# Editing a nanobody against signal-transducing adaptor protein 1

The target was a sequence from isoform 2 of mammalian signal-transducing adaptor protein 1. Its binding site lay along a helix and on the neighbouring strand and loops.

Target sequence: MMAKKPPKPAPRRIFQERLKITALPLYFEGFLLVKRSDHQEYKHYWTELRGTTLFFYTDKKSTIYVGKLDIIDLVCLTGQHSTEKNCAKFTLVLPKEEVHVKTENTESGEEWRGFILTVTEVIRFPL

Starting nanobody: DVQLVESGGGLVQPGGSLRLSCAASESISSINFLAWYRQGPGEQRELVAVITSGGIIIYADSVKGRFTISRDNAKNMVYLLMSNLRPEDTAVYYCNRLRGEPWGQGTQVTVSS

This is the structural model for those sequences.
Amino acid sequence: MMAKKPPKPAPRRIFQERLKITALPLYFEGFLLVKRSDHQEYKHYWTELRGTTLFFYTDKKSTIYVGKLDIIDLVCLTGQHSTEKNCAKFTLVLPKEEVHVKTENTESGEEWRGFILTVTEVIRFPL
Amino acid sequence: DVQLVESGGGLVQPGGSLRLSCAASESISSINFLAWYRQGPGEQRELVAVITSGGIIIYADSVKGRFTISRDNAKNMVYLLMSNLRPEDTAVYYCNRLRGEPWGQGTQVTVSS
């Protein structure tokens, strides 16, 4: 079981870490259901896409992420594989991990896919 | 499927400016992610700028501060205003929806003294 906060937090270190994260451009945010390669089931996160990194939080008010995923090396983004019409379902294929995602609805699904593709294509060099 | 036709390219000196235009055959108001790409001699096509229907804009680092993307949904137009052009900006420029196909003919921009 992971601690909700460091036991005897170092406020200056936590503050400086938050400053570094908030200095990154925030492209999109919202709730996602995320299943990483070591997860047994989808987990519900407030998620921020900042720079080329997805930051996962236990809820919208949290300022300390519980996970992160750098997507700069994204190999591909697969399409929807479900008959669910109210959300998008896609997979981030990374060199060492496949991350499965369900969005809140079809509109946010388009936004998530678009921003993920944009940030990985704008920075990635093709050859 | 919407057709997108690029225009406005040409020969310009370093430091010059050009405005590229992209005319759509149908309404673009329902297209969320619209983009400009470019392909230089012997290079792969690269994403230069993206604009969303909600007004979010993202630029490649190589063009930030020099290029401005915009869209006019009423006129079905997408624009790329290029300022302070450099020889490395020489390329065929393409307009498309993000990751869209097919590609148009593009418009050639050549920056040379």

The site offered a largely uncharged patch, including target Tyr27, Gly114, Phe115 and Thr118, flanked by the acidic Glu111 and Glu121. Numbering is sequential along each chain and follows no antibody scheme. All structures and binding effects here were computed, not measured. Each step edited the current lead, the best nanobody up to that point.

## Arg99 to Ile

Binder Arg99, in CDR3, lay against target Leu117 and formed a salt bridge with Glu121. With isoleucine in place, the target was predicted to be engaged less well than by the starting design. No reliable pose emerged. The charge may have mattered in this setting, or a branched side chain may have suited the loop poorly.

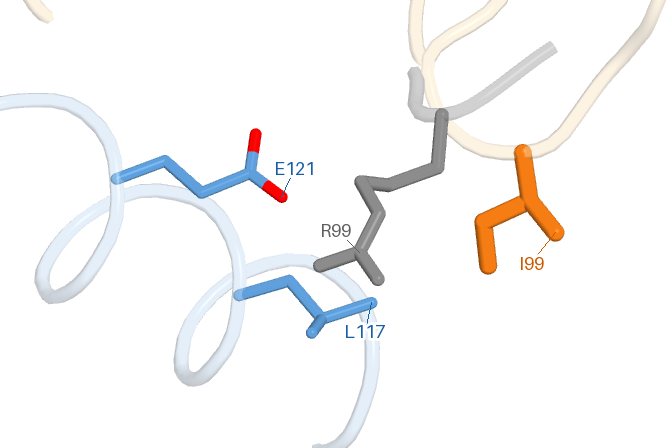
Arg99 to Ile on the earlier pose, with the old side chain gray, the new one orange, and target Leu117 and Glu121 blue. These views use one predicted model apiece and draw its polar contacts as dashes; the discussion ignores those that don't recur across predictions.

## Asn32 to Leu, Ile58 to Tyr

Binder Asn32 (CDR1) hydrogen-bonded to target Glu111, while binder Ile58 (CDR2) touched target Tyr27, Phe115 and Thr118. The computed verdict was greatly reduced binding. The variant could not be placed dependably, leaving the cause open.

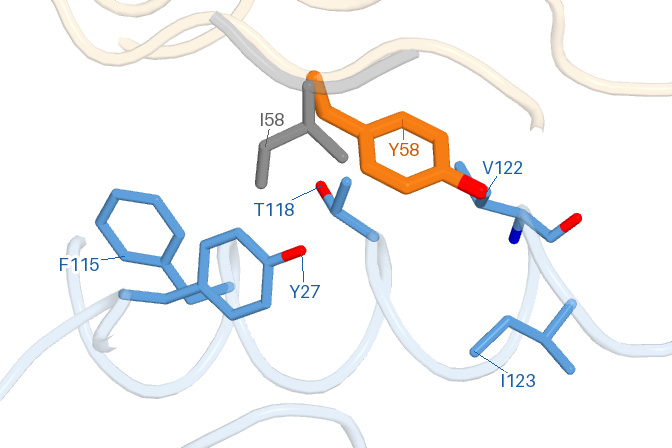
Ile58 to Tyr on the earlier pose, beside target Tyr27, Phe115 and Thr118.

## Ile56 to Thr, Ile58 to Tyr, Arg99 to Gly

Both CDR2 isoleucines rested on target Phe115, and binder Arg99 paired with target Glu121. Introducing these edits gave much looser predicted binding. The pose was uncertain, though thinner nonpolar cover over target Phe115 may have contributed.

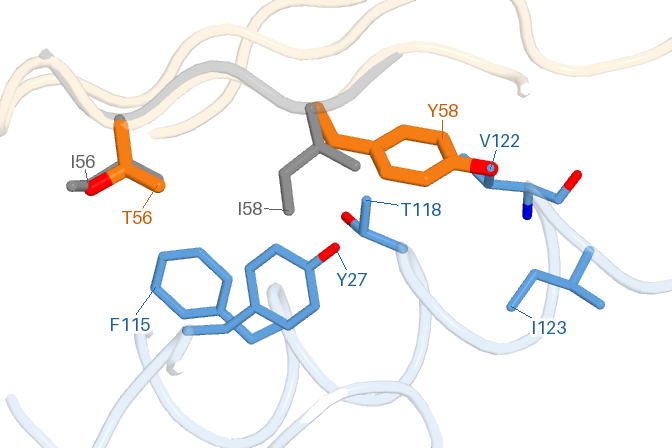
Ile58 to Tyr and Ile56 to Thr on the earlier pose, near target Tyr27 and Phe115.

## Ile56 to Met, Ile58 to Thr, Tyr59 to Asn

The same isoleucines changed alongside binder Tyr59, which only grazed target Val122. Modelled binding strength was far lower than for the current lead. New contacts were unresolved; a more polar CDR2 perhaps matched the aromatic patch poorly.

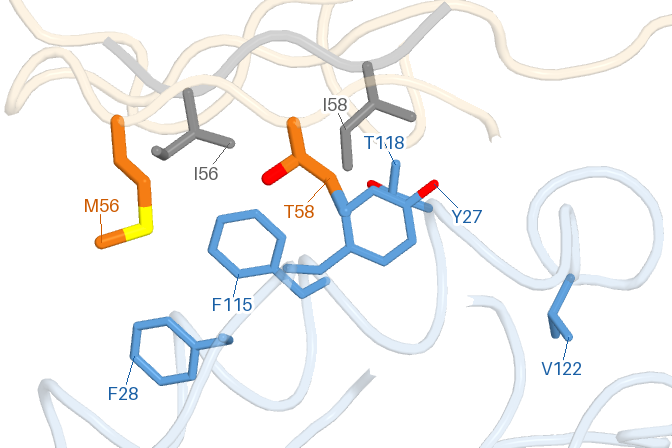
Ile58 to Thr and Ile56 to Met, with target Tyr27, Phe115 and Thr118.

## Thr52 to His, Arg99 to Gly, Glu101 to Phe

Binder Thr52 (CDR2) touched target Phe115. In CDR3, Arg99 reached target Leu117 and Glu121, while binder Glu101 had no lasting partner. With these edits in place, predicted binding rose, and all three were carried forward.

Binder His52 kept the contact with target Phe115 and also met Glu111, forming a hydrogen bond. Neither new CDR3 residue held the target steadily. Histidine's polar ring plausibly suited this boundary between aromatic and acidic residues, but its effect was not isolated.

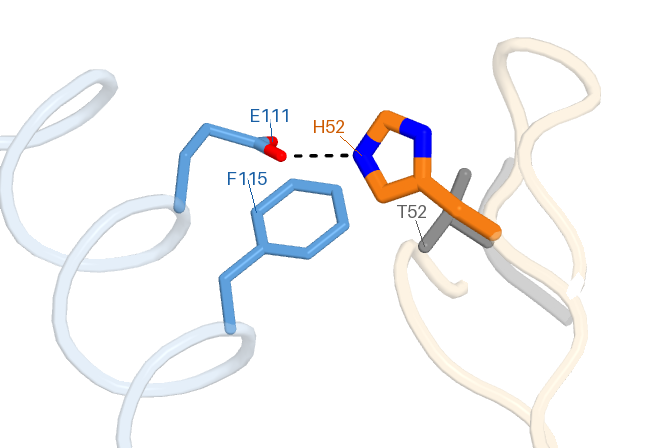
Thr52 to His, with target Glu111 and Phe115.

## Asn32 to Leu, Ile58 to Tyr, on the new lead

This pair again replaced the asparagine bonded to target Glu111 and the isoleucine on target Tyr27, Phe115 and Thr118. Now the target was predicted to be engaged better than by the current lead, and both edits were kept.

Binder Leu32 lay along target Glu110 and Glu111. Binder Tyr58 covered target Thr118, Val119 and Glu121, hydrogen-bonding to the last, and framework Tyr37 gained contact with target Ile123. The pair's effect evidently depended on the preceding edits. Removing binder Arg99 may have freed target Glu121 for the tyrosine.

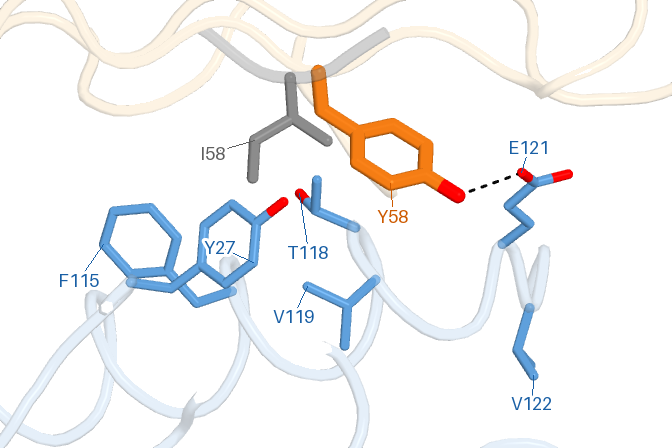
Ile58 to Tyr, with target Thr118, Val119 and Glu121.

## Phe33 to Glu, Val50 to His, Tyr58 to Phe

Binder Phe33 (CDR1) sat over target Glu111, Gly114 and Phe115. Binder Val50 (CDR2) touched target Thr118, and binder Tyr58 bonded to target Glu121. The predicted verdict was sharply reduced binding. No dependable pose was found. Placing an acid near target Glu111, crowding Thr118 and removing the tyrosine hydroxyl were all possible causes.

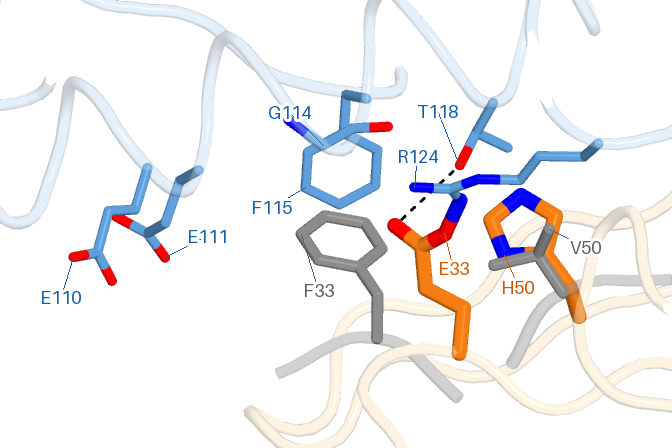
Phe33 to Glu and Val50 to His, with target Glu111, Phe115 and Thr118.

## Phe33 to Thr, Tyr58 to Ser, Phe101 to Pro

Binder Phe33 and Tyr58 covered the target helix, and binder Phe101 by now touched target Pro126. Introducing these edits left modelled binding much looser. The pose was unresolved, but losing three aromatic rings probably removed considerable packing surface.

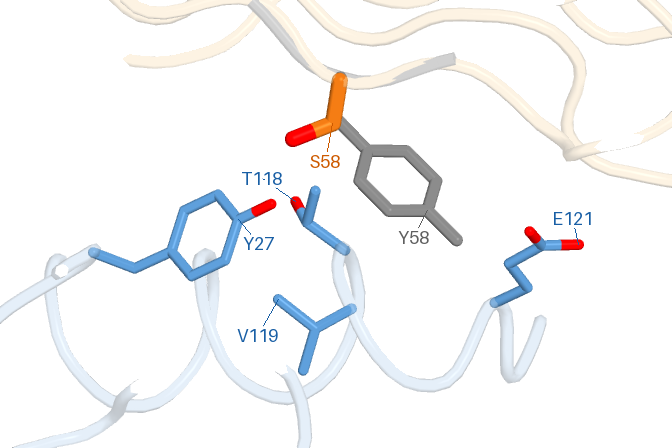
Tyr58 to Ser on the earlier pose, near target Thr118 and Glu121.

## Gly100 to Ala

Binder Gly100, in CDR3, had no persistent target contact. Predicted binding strength for the alanine variant was higher than for the current lead, which it replaced. Alanine made no steady contact either, so contacts did not explain the gain. It may have limited the loop's flexibility.

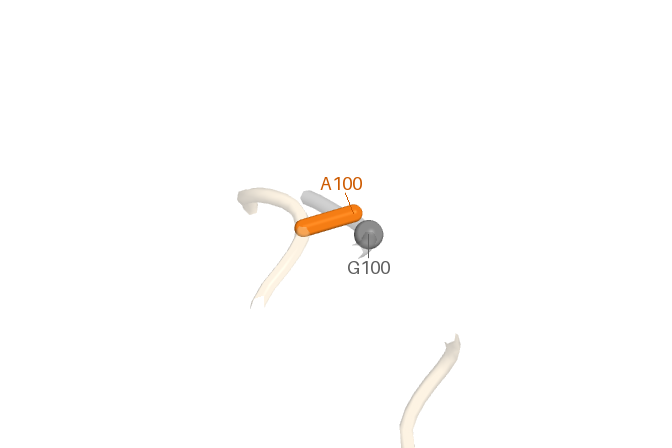
Gly100 to Ala, with no target residue close enough to draw.

## Phe33 to Glu, Ile56 to Trp

Binder Phe33 lay over target Glu111, Gly114 and Phe115, and binder Ile56 now touched target Tyr27 and Phe115. With both edits in place, computed binding fell steeply. No trustworthy pose emerged. Repulsion from the target's glutamates or the bulk of tryptophan could have been responsible.

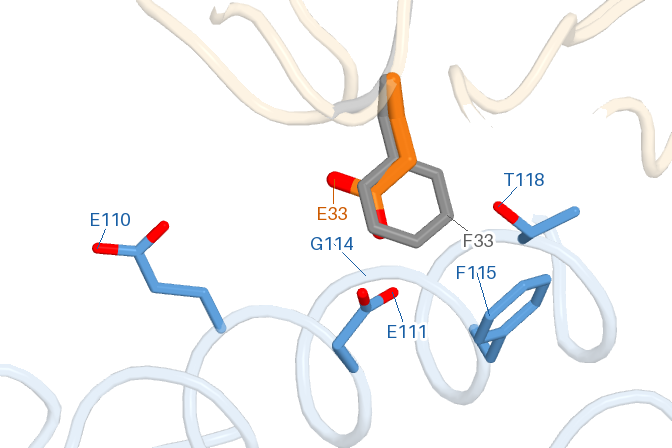
Phe33 to Glu on the earlier pose, near target Glu110, Glu111 and Phe115.

## Tyr58 to Leu

Binder Tyr58 now spanned target Tyr27, Thr118, Val119 and Glu121, retaining its hydrogen bond. With leucine in place, the target was expected to be engaged far less well than by the current lead. Leucine reached only target Tyr27 and Thr118, suggesting that nonpolar packing could not replace tyrosine's reach and hydroxyl.

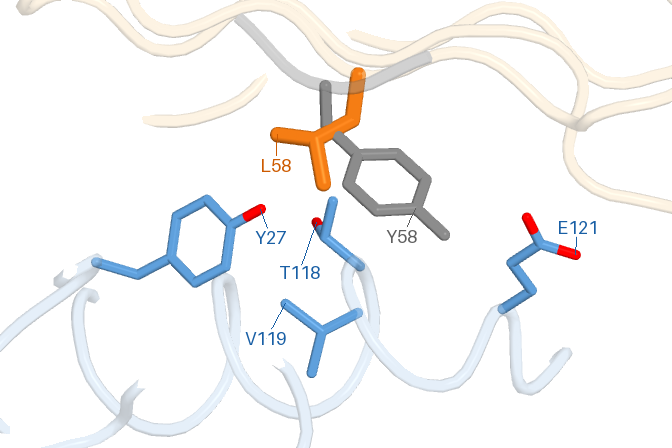
Tyr58 to Leu, with target Tyr27, Thr118, Val119 and Glu121.

## Val50 to Ile, Tyr58 to Lys

Both original residues touched target Thr118, with the tyrosine extending to Tyr27, Val119 and Glu121. The modelled verdict was greatly reduced binding. Both replacements still met target Thr118, and lysine formed a salt bridge with Glu121 but missed Tyr27 and Val119. The charge pair apparently did not make up for the ring, although binder Ile50 may have shared the blame.

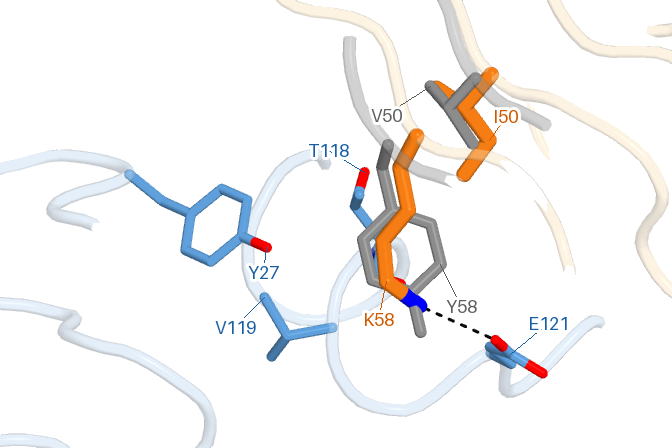
Tyr58 to Lys and Val50 to Ile, with target Thr118 and Glu121.

## Tyr58 to Ser

This step removed the ring lying between target Tyr27 and Glu121 but retained a hydroxyl. Introducing serine gave far looser predicted binding. It only brushed target Tyr27 and Thr118, and binder Ile56 lost contact with target Tyr27. The side chain was probably too short to deliver its hydroxyl to target Glu121.

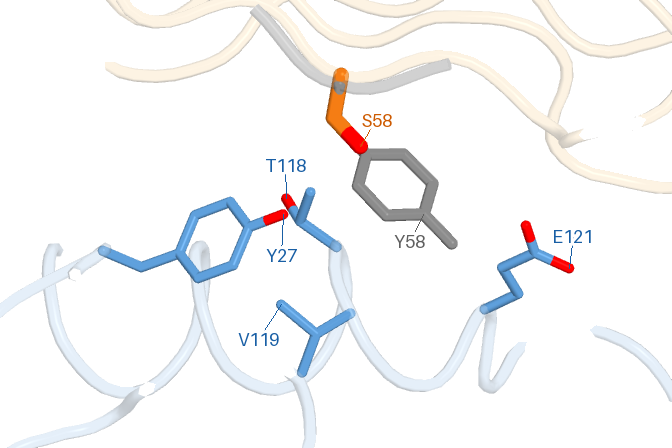
Tyr58 to Ser, with target Tyr27, Thr118 and Glu121.

## Phe33 to Trp, His52 to Ile, Ile56 to Tyr

All three binder residues touched target Phe115, and the histidine hydrogen-bonded to target Glu111. Computed binding strength was far lower than for the current lead. The pose was unreliable; larger rings may have crowded the helix, and isoleucine's side chain could not supply the hydrogen bond.

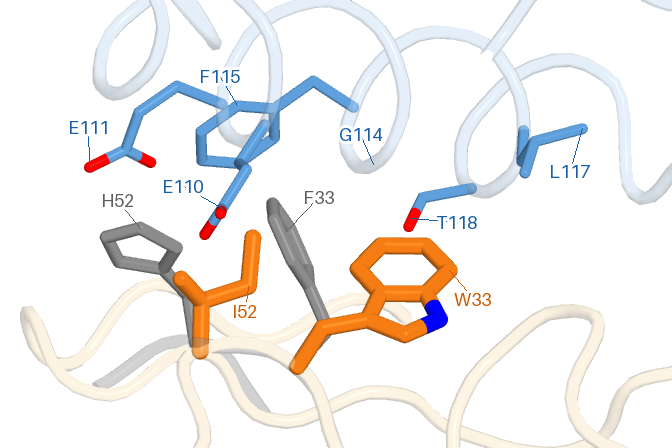
Phe33 to Trp and His52 to Ile on the earlier pose, near target Glu111 and Phe115.

## Phe33 to Trp, Tyr58 to Glu

Binder Phe33 fitted against target Gly114 and its helix neighbours, while binder Tyr58 bonded to target Glu121. With these edits in place, predicted binding fell sharply. New contacts could not be assigned. Tryptophan may have been too large, or target Glu121 may have repelled the new acid.

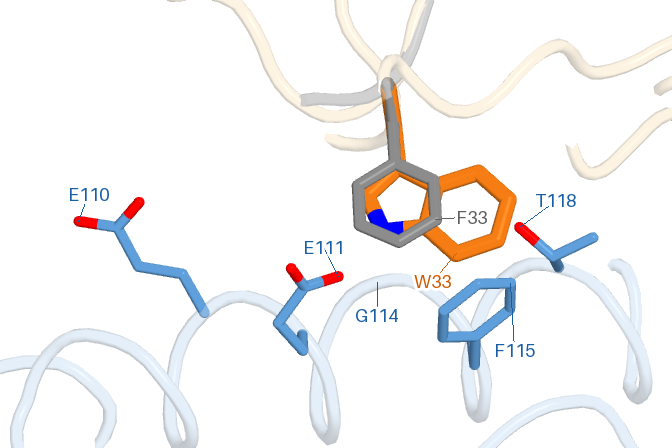
Phe33 to Trp on the earlier pose, near target Glu111, Gly114 and Phe115.

## Phe33 to Ile, Ile56 to Thr, Tyr58 to Arg

Together these binder residues covered the target from Glu111 across Phe115 and Tyr27 to Glu121. Introducing the edits produced much looser modelled binding. No clear pose emerged, but loss of flat, nonpolar surface was a plausible cause.

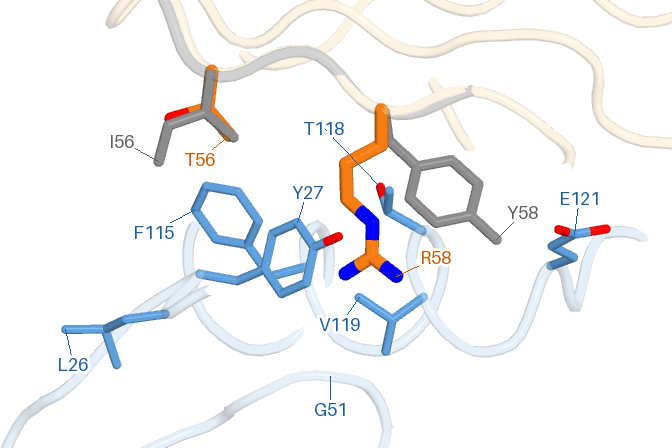
Tyr58 to Arg and Ile56 to Thr on the earlier pose, near target Tyr27, Phe115 and Glu121.

## Tyr58 to Asn

A compact amide replaced the ring contacting target Tyr27, Thr118, Val119 and Glu121. The predicted verdict was greatly reduced binding. Asparagine touched target Thr118 and hydrogen-bonded to its backbone, while binder Leu98 gained contact with target Leu117. These additions seemingly did not offset the loss of tyrosine's broader contacts.

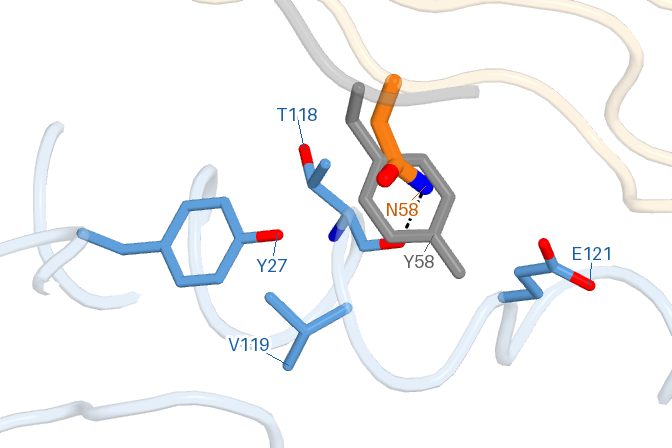
Tyr58 to Asn, with target Tyr27, Thr118, Val119 and Glu121.

## The final design and what the target wanted

The best design came from the Gly100 to Ala step and also carried Asn32 to Leu, Thr52 to His, Ile58 to Tyr, Arg99 to Gly and Glu101 to Phe. Its predicted binding was far better than the starting nanobody's, and its interface was modelled with confidence.

Final sequence: DVQLVESGGGLVQPGGSLRLSCAASESISSILFLAWYRQGPGEQRELVAVIHSGGIIYYADSVKGRFTISRDNAKNMVYLLMSNLRPEDTAVYYCNRLGAFPWGQGTQVTVSS

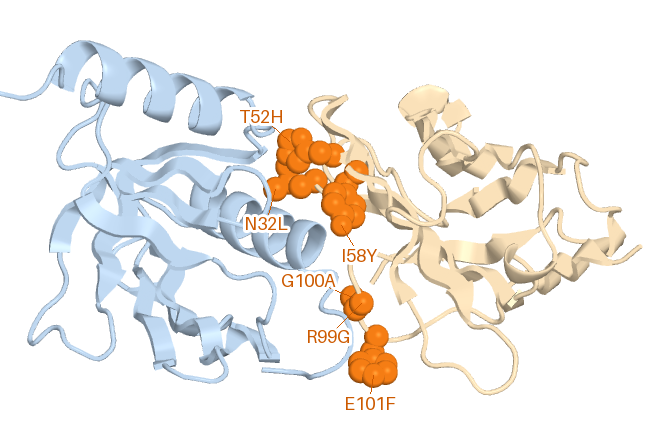
The final complex, with the target pale blue, the binder pale orange and the changed side chains as orange spheres.

The predictions favored nonpolar cover over the middle of the site, with hydrogen bonds to the glutamates at either end. The clearest preference was for tyrosine at binder position 58, combining broad packing with a bond to target Glu121, although it helped only in an already edited background. At the other end, binder His52 bonded to target Glu111, with binder Leu32 alongside.

Between them, binder Phe33 and Ile56 covered target Phe115, binder Leu47 and Val50 met target Thr118, and binder Leu98 touched target Gly114. Framework Tyr37 and Arg45 extended the interface to target Ile123. In CDR3, alanine was favored over glycine at position 100 despite lacking a steady contact.

The predictions argued against replacing binder Tyr58 with a small polar or aliphatic residue. They also disfavored charge at position 58, acidic, smaller or bulkier residues at 33, and polar or bulky ones at 56, though that evidence came only from combined edits.